The target is mitochondrial pterin-4-alpha-carbinolamine dehydratase 2 from Arabidopsis thaliana.

Target sequence: VHWTSKMSTDSVRSSTTGGSASGARTFCSLADLSTKKCVPCNAKDLRAMTEQSAQDLLQKVAGWDLANDNDTLKLHRSWRVKSFTKGLDFFQRVADIAESEGHHPDLHLVGWNNVKIEIWTHAIGGLTENDFILAAKINELQVEDLLRKKKVAK

Starting minibinder sequence: GRIERFVREAVRRRRPGVLVVRRGREVMEINVLMRRRPSGSGLYPVIILVYSPPFELSIIPANDPEEVIDRFLQIHRRRIRELEQ

Co-folded model of the target and the binder:
């Protein structure tokens, strides 16, 4: 698959400082989730959210929905991109965030121009704050140039 | 079945590989590869599925071999079962 070689080491070479991204977890009761840092998967207090807690946090990540897939609660969002290559560009931008955070989503490109991203924490079979932090960071991406314009007519 | 065995062996043995399964017009390509972590040394597995028709590309990275296997099989369980019947 030539897309995989295009996304390999050369195109994702990053000058970000490795290993030193351990900045203190920012406490902010009302802060934008996009400013937080994902915690490692092996943190001893990592627990699945209740559906009610997930619904409360969902309000902070516009455009995402909850889905119950095979008894696993997941976040998901879809976008319509201008073309297949724009979809791959979108995925590259998401991958950069995910690798920096150490938390990875599932990425789907369906029907050439339908991007679907699903986020959940496999280790616990559900959702954690990390999933919402990742969703918020994805929302901060400037991807308008990749997306098909919605029909705005009423 | 053979799809599950391929994925488990490719990931666990850290051997990149490709499996292509065809049934009529259906084509599923499963590519298992290892990527270098941006923050340090070491490799992590990624499973890439390309399926048609209709076209679908799925990319499932994980920090841990067993996680990537389980996520892939859970997400695509129905499709895998149908192609192996």
């Amino acid at each position: 698959v030539h897309w995989t070689s295009k996304m390999s080491t050369d195109s994702v070479r990053s000058s970000t400082t490795g290993g030193s991204a351990s900045g203190a977890r920012t406490f902010c009761s009302l802060a934008d989730l996009s400013t937080k840092k994902c915690v490692p998967c092996n943190a001893k207090d990592l627990r699945a959210m209740t559906e009610q807690s997930a619904q409360d946090l969902l309000q902070k990540v516009a455009g995402w929905d909850l889905a119950n897939d095979n008894d696993t609660l997941k976040l998901h969002r879809s976008w319509r991109v201008k073309s297949f290559t724009k979809g791959l560009d979108f995925f590259q931008r998401v991958a950069d965030i995910a690798e920096s955070e150490g938390h990875h989503p599932d990425l789907h490109l369906v029907g050439w121009n339908n991007v679907k991203i699903e986020i959940w924490t496999h280790a616990i079979g559900g959702l954690t704050e990390n999933d919402f932090i990742l969703a918020a960071k994805i929302n901060e991406l400037q991807v308008e140039d990749l997306l098909r314009k919605k029909k705005v007519a009423k | 079945g053979r799809i599950e065995r391929f994925v488990r062996e490719a990931v666990r043995r850290r051997r990149p590989g490709v499996l292509v399964v065809r049934r009529g017009r259906e084509v599923m390509e499963i590519n298992v590869l290892m990527r270098r972590r941006p923050s340090g040394s070491g490799l992590y597995p990624v499973i890439i599925l390309v399926y048609s028709p209709p076209f679908e590309l799925s990319i499932i990275p994980a920090n841990d071999p067993e996680e990537v296997i389980d996520r892939f099989l859970q997400i695509h369980r129905r499709r895998i079962r149908e192609l192996e019947q």

All structures here are computed rather than measured, and each reported effect rests on a model's assessment of the predicted interface.

## Trial 1: Q74->R

Binder Q74, in helix 2, hydrogen-bonds to target T72. What does Q74->R do to binding?

Prediction: It impairs binding. The model cannot place this variant with confidence. A longer, charged arginine may be a poor substitute for the neutral amide beside T72. The starting design remains the incumbent, the best so far.

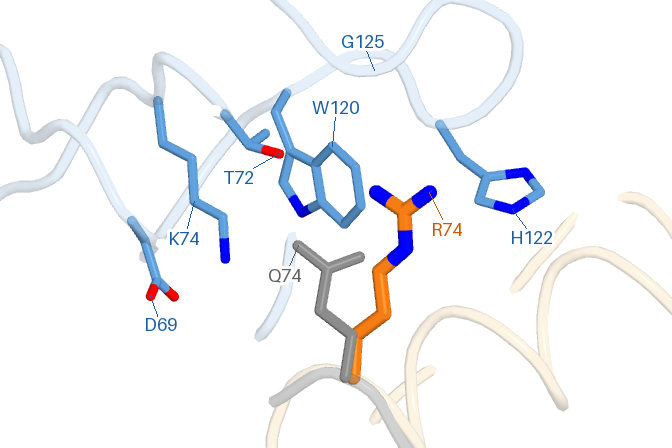
Q74->R with target D69, T72, K74 and W120; close-ups show the old side chain in gray, the new one in orange and target residues in blue. Only one of the repeated predictions is pictured each time, with dashes for its possible hydrogen bonds; the discussion ignores those that don't recur across predictions.

## Trial 2: L57->H

Binder L57, in strand 4, pairs its backbone with target L109 and rests against that residue. How would binding shift with L57->H?

Prediction: It would likely weaken. No reliable pose emerges. Polar histidine probably suits this hydrophobic contact less well than leucine.

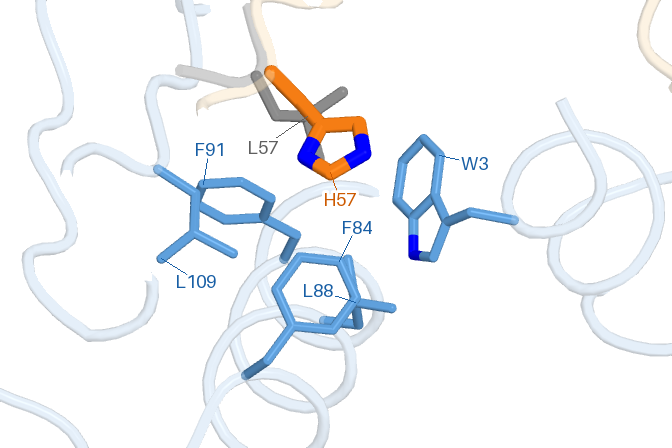
L57->H overlaid on the earlier pose, with target W3, F84, L88, F91 and L109.

## Trial 3: S39->A

Binder S39 lies in a loop and has no lasting contact with the target. Is binding better after S39->A, or not?

Prediction: It is worse. The binder's placement becomes uncertain, and the contacts do not explain why.

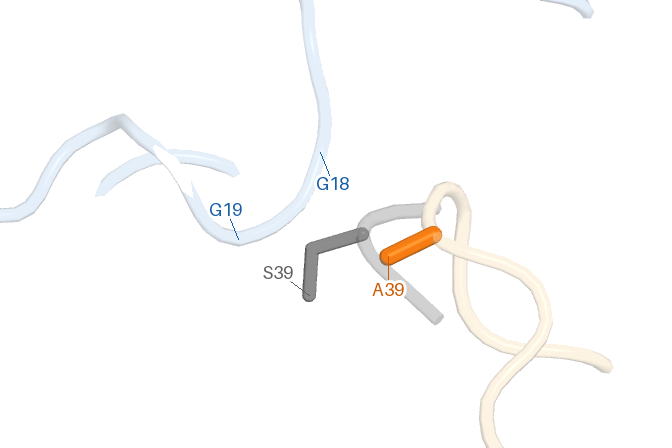
S39->A overlaid on the earlier pose, with target G18 and G19.

## Trial 4: I75->T

Binder I75, in helix 2, presses against target D106. Does the binder bind better with I75->T?

Prediction: Yes, far better. T75 only grazes target D106, H108 and E118. The likely benefit is that a small, hydroxyl-bearing side chain replaces a greasy one beside a polar, acidic patch. This variant becomes the incumbent.

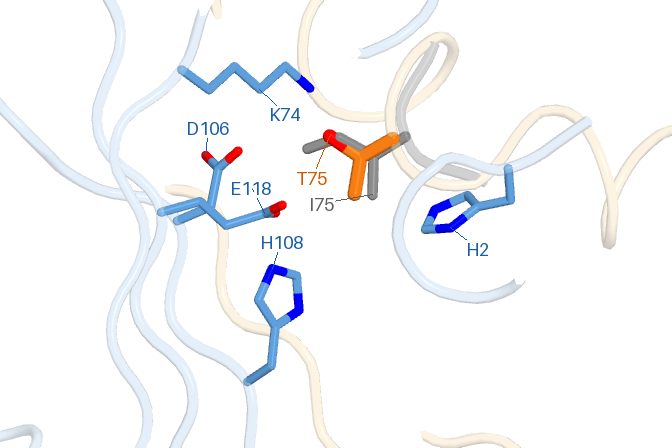
I75->T with target K74, D106, H108 and E118.

## Trial 5: T75->Y

The incumbent's T75 lightly brushes target D106, H108 and E118. Is T75->Y better, worse or a tie?

Prediction: A tie. Tyrosine lies against target H108 and E118, so there is room for a ring, but the fuller contact brings no clear gain. Its hydroxyl may preserve the polarity that threonine offers. T75 stays.

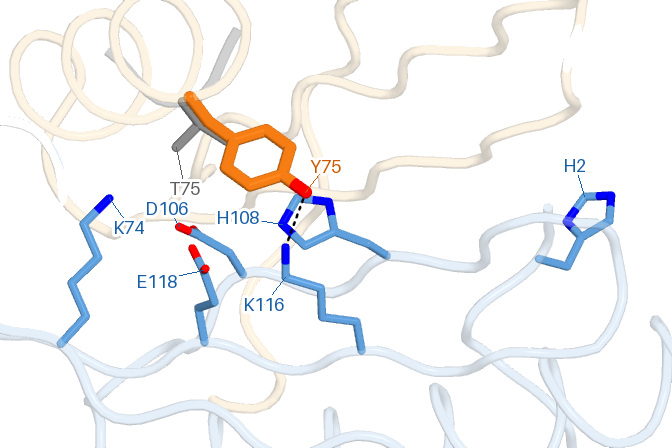
T75->Y with target D106, H108, K116 and E118.

## Trial 6: T75->M

Binder T75 still sits at the edge of target D106, H108 and E118. What effect does T75->M have on binding?

Prediction: It greatly impairs binding. The model finds no dependable arrangement for the pair. Methionine and isoleucine both lack the hydroxyl of threonine and tyrosine, which suggests that polarity matters more here than size.

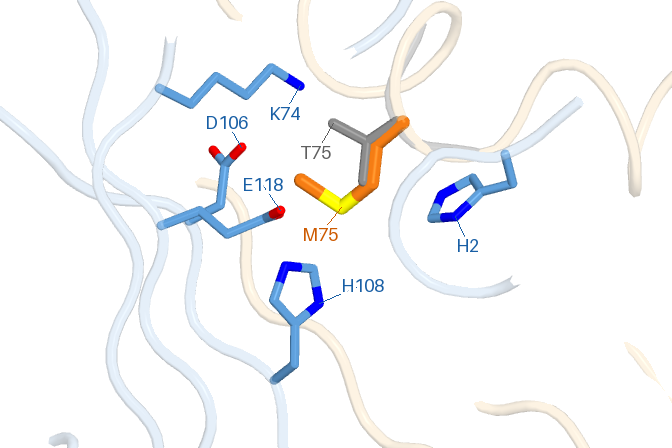
T75->M overlaid on the earlier pose, with target D106, H108 and E118.

## Trial 7: F55->V

Binder loop residue F55 nestles against target F84 and W112, and its backbone hydrogen-bonds to that of target G111. How would binding shift with F55->V?

Prediction: It would likely weaken. Valine keeps the G111 bond and the W112 contact but loses F84, and binder N63 loses a hydrogen bond to target H104. Valine is probably too short to reach both aromatic rings.

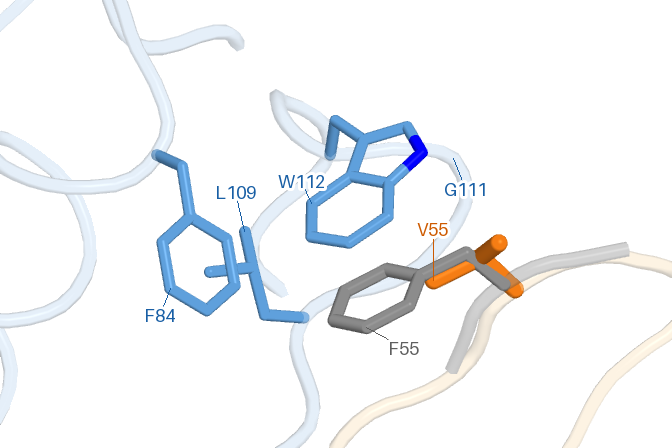
F55->V with target F84, L109, G111 and W112.

## Trial 8: A62->E

Binder A62, in a loop, makes only glancing contact with target H104. Is binding better after A62->E, or not?

Prediction: It is far worse. No trustworthy pose is found. Glutamate may be too large for this spot, or its charge may be unwelcome near target E99.

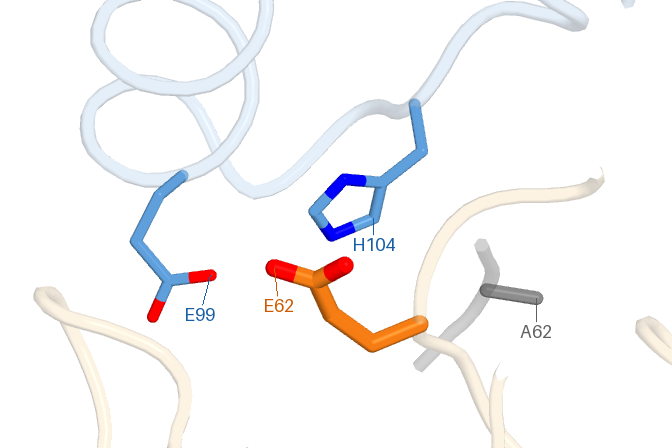
A62->E overlaid on the earlier pose, with target E99 and H104.

## Trial 9: A62->M

The incumbent retains A62, just within reach of target H104. Does it bind better with A62->M?

Prediction: No, far worse. The placement is again uncertain. Since a neutral side chain fares as poorly as an acidic one, limited room is a likelier explanation than charge alone.

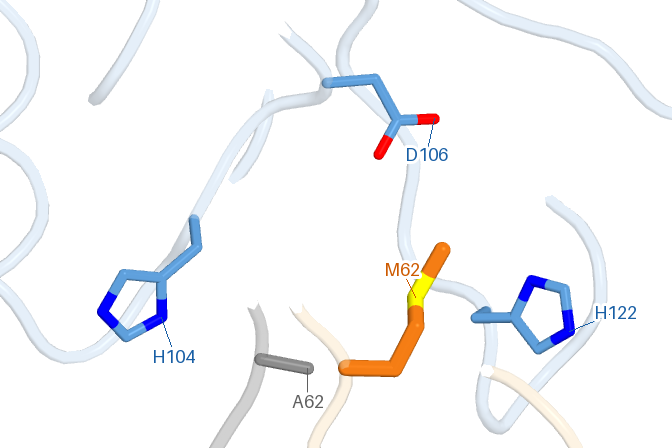
A62->M with target H104, D106 and H122.

## Trial 10: R37->H

Binder loop residue R37 forms a salt bridge with target E99. Does R37->H rate as better, worse or a tie?

Prediction: A tie. Histidine hydrogen-bonds to E99 instead. Binder R35 gains a hydrogen bond to target H104, while binder N63 loses its bonds to target G102 and H104. These gains and losses may cancel out. R37 stays.

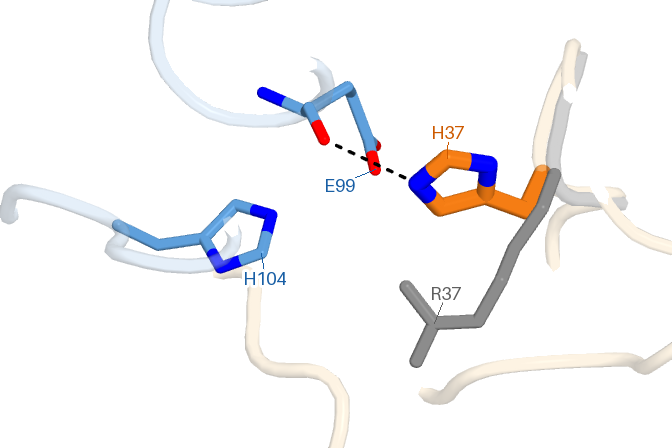
R37->H with target E99 and H104.

## Trial 11: V68->A

Binder V68, in helix 2, makes no consistent contact with the target. What does V68->A do to binding?

Prediction: It enhances binding. Alanine has no steady target contact either, so any effect seems indirect. It favors helices more than valine does and may help helix 2 settle. The swap joins I75->T in the incumbent.

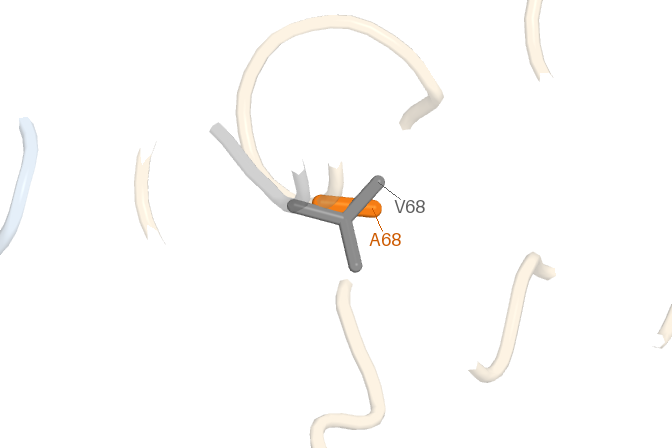
V68->A, with no target residue near enough to draw.

## Trial 12: N31->P

Binder N31, in strand 2, has no regular partner on the target. How would binding shift with N31->P?

Prediction: It would likely weaken sharply. The model no longer docks the binder convincingly. Proline restricts the backbone and lacks the amide hydrogen used in strand pairing, so it may disrupt the binder's own sheet.

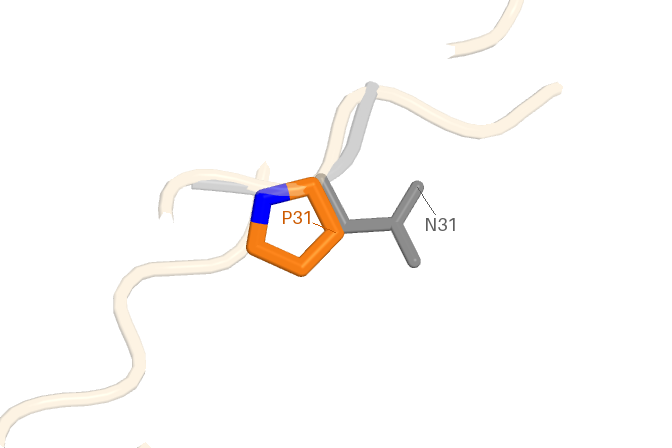
N31->P overlaid on the earlier pose, with no target residue in drawing range.

## Trial 13: E67->N

Binder E67, in helix 2, leans on target H122. Is binding better after E67->N, or not?

Prediction: It is much worse. The resulting pose is unreliable. Asparagine is shorter, uncharged and less suited to helices, so it could give up the H122 contact, unsettle the helix, or both.

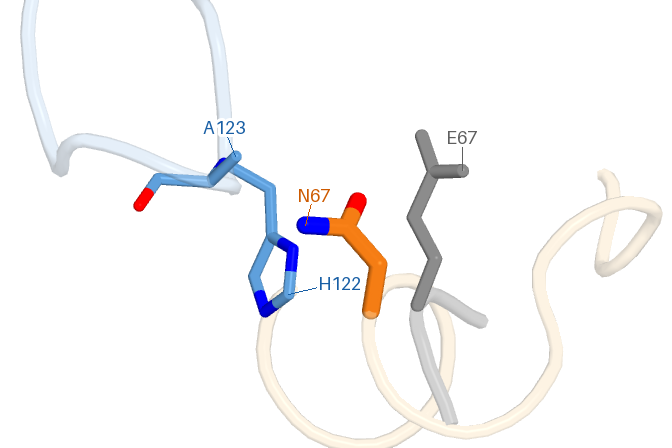
E67->N overlaid on the earlier pose, with target H122 and A123.

## Trial 14: P38->K

Binder loop residue P38 sits against target E99. Does the binder bind better with P38->K?

Prediction: No, about the same. Lysine keeps that contact, hydrogen-bonds to E99 through its backbone and adds a salt bridge to target D96. Losing proline's rigidity may offset the new bonds. P38 stays.

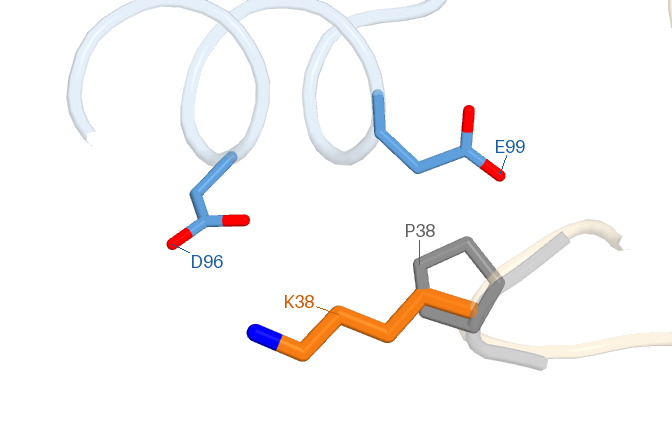
P38->K with target D96 and E99.

## Trial 15: N63->S

Binder N63, in a loop, hydrogen-bonds to the backbone of target G102. Which describes N63->S: better, worse or a tie?

Prediction: Worse, by a wide margin. Serine holds no steady contact with the target. Elsewhere, binder Y44 gains a hydrogen bond to target E99, and binder I48 and I59 meet target T4 and W3 respectively, without making up the difference. Serine is probably too short to reach G102. That may be only part of the cause, since R37->H loses the same bond and ties.

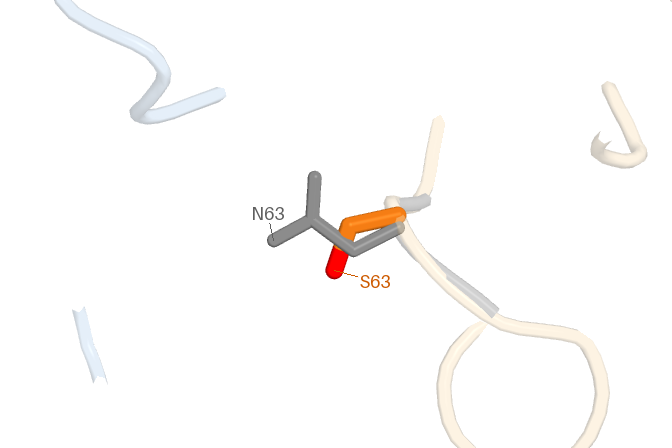
N63->S with the old binder overlaid on the new pose and no target residue near enough to draw.

## Trial 16: L57->V

In the incumbent, strand 4 residue L57 touches target F84 and L109 and pairs with the L109 backbone. What does L57->V do to binding?

Prediction: It severely impairs binding. The model cannot settle on a pose. Valine is hydrophobic and suits strands, but it is shorter and branches earlier. Together with L57->H, this suggests that the site needs both leucine's shape and its nonpolar character.

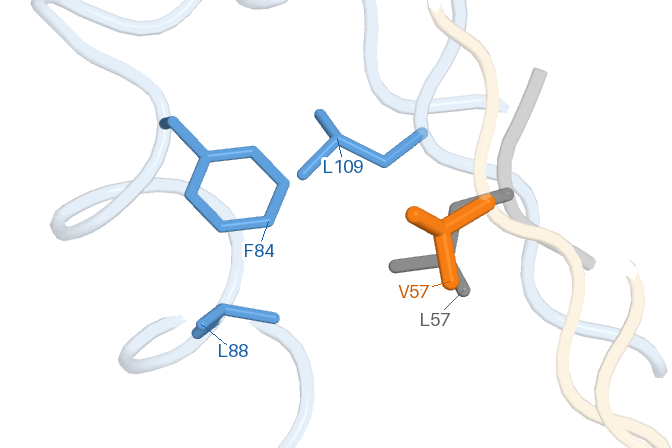
L57->V with target F84, L88 and L109.

## Trial 17: F55->L

From its loop, binder F55 contacts target F84 and W112 and shares a backbone hydrogen bond with target G111. How would binding shift with F55->L?

Prediction: It would likely weaken a great deal. The complex is too uncertain for its contacts to be read. Neither leucine nor valine matches phenylalanine, so the target's aromatic pair probably favors a broad, flat ring.

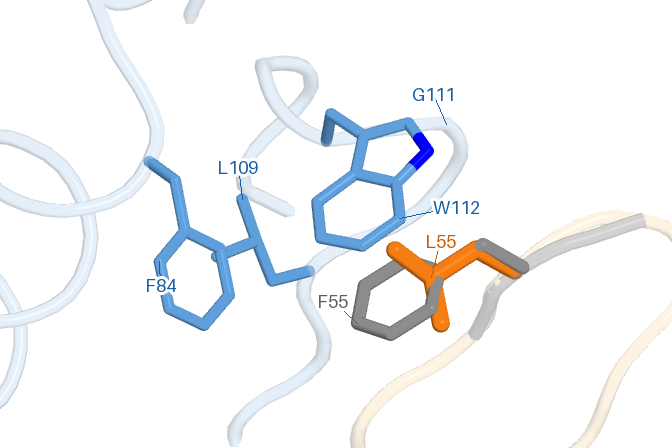
F55->L overlaid on the earlier pose, with target F84, L109, G111 and W112.

## Trial 18: M28->L

Binder M28, in strand 2, has no persistent contact with the target. Is binding better after M28->L, or not?

Prediction: Better, yes. Leucine also makes no steady target contact, but binder Q74 gains a hydrogen bond to the backbone of target D69. Altered packing within the binder may adjust how helix 2 meets the target. The swap enters the incumbent.

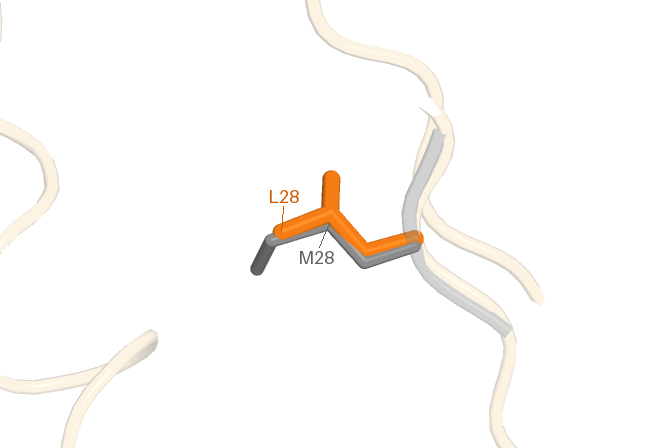
M28->L, with no target residue close enough to show.

## The resulting design

The best design overall carries M28->L + V68->A + I75->T. It is predicted to bind far better than the starting design, and its interface is modelled with confidence.

Final sequence: GRIERFVREAVRRRRPGVLVVRRGREVLEINVLMRRRPSGSGLYPVIILVYSPPFELSIIPANDPEEAIDRFLQTHRRRIRELEQ

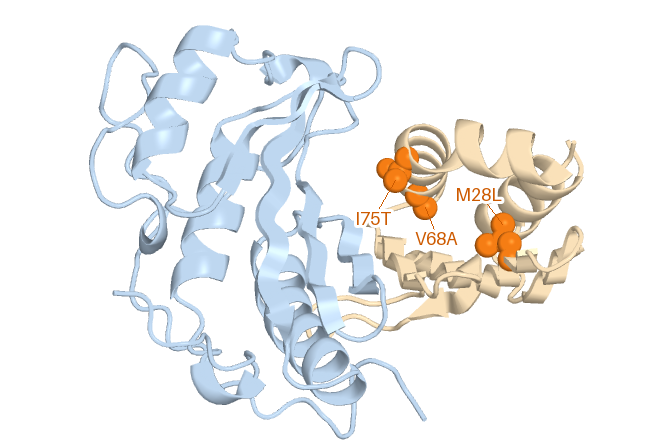
The whole final complex, with the target in pale blue, the binder in pale orange and the side chains that differ from the start as orange spheres.

## What this target wants

The predictions favor a binder strand that pairs with the target's backbone, with binder L57 and I59 bonding to target L109 and L107, and loop residue F55 extending the pairing to target G111. Hydrophobic side chains line this seam: an aromatic ring at 55 against target F84 and W112, leucine at 57, and isoleucine at 59 against target W3, F91 and L107. Smaller side chains at 55, and valine or histidine at 57, are disfavored. Position 59 is untested.

Along helix 2, the predictions favor polar side chains. Binder position 75 does best with threonine or tyrosine, and in the final model T75 hydrogen-bonds to target D106. Isoleucine and methionine are best avoided there. Binder Q74 is worth keeping beside target D69 and T72, as is binder E67 against target H122. Binder R71, also untested, forms a salt bridge to target D106 and lies against target H104, W120 and H122.

In the binder's loops, the models prefer a small alanine at 62 and an asparagine at 63 that reaches the target G102 backbone. Positions 37 and 38, near target E99, accept the swaps tried without improving. Residues with no steady target contact matter too: the predictions favor leucine at 28 and alanine at 68, and argue against proline at 31 or alanine at 39.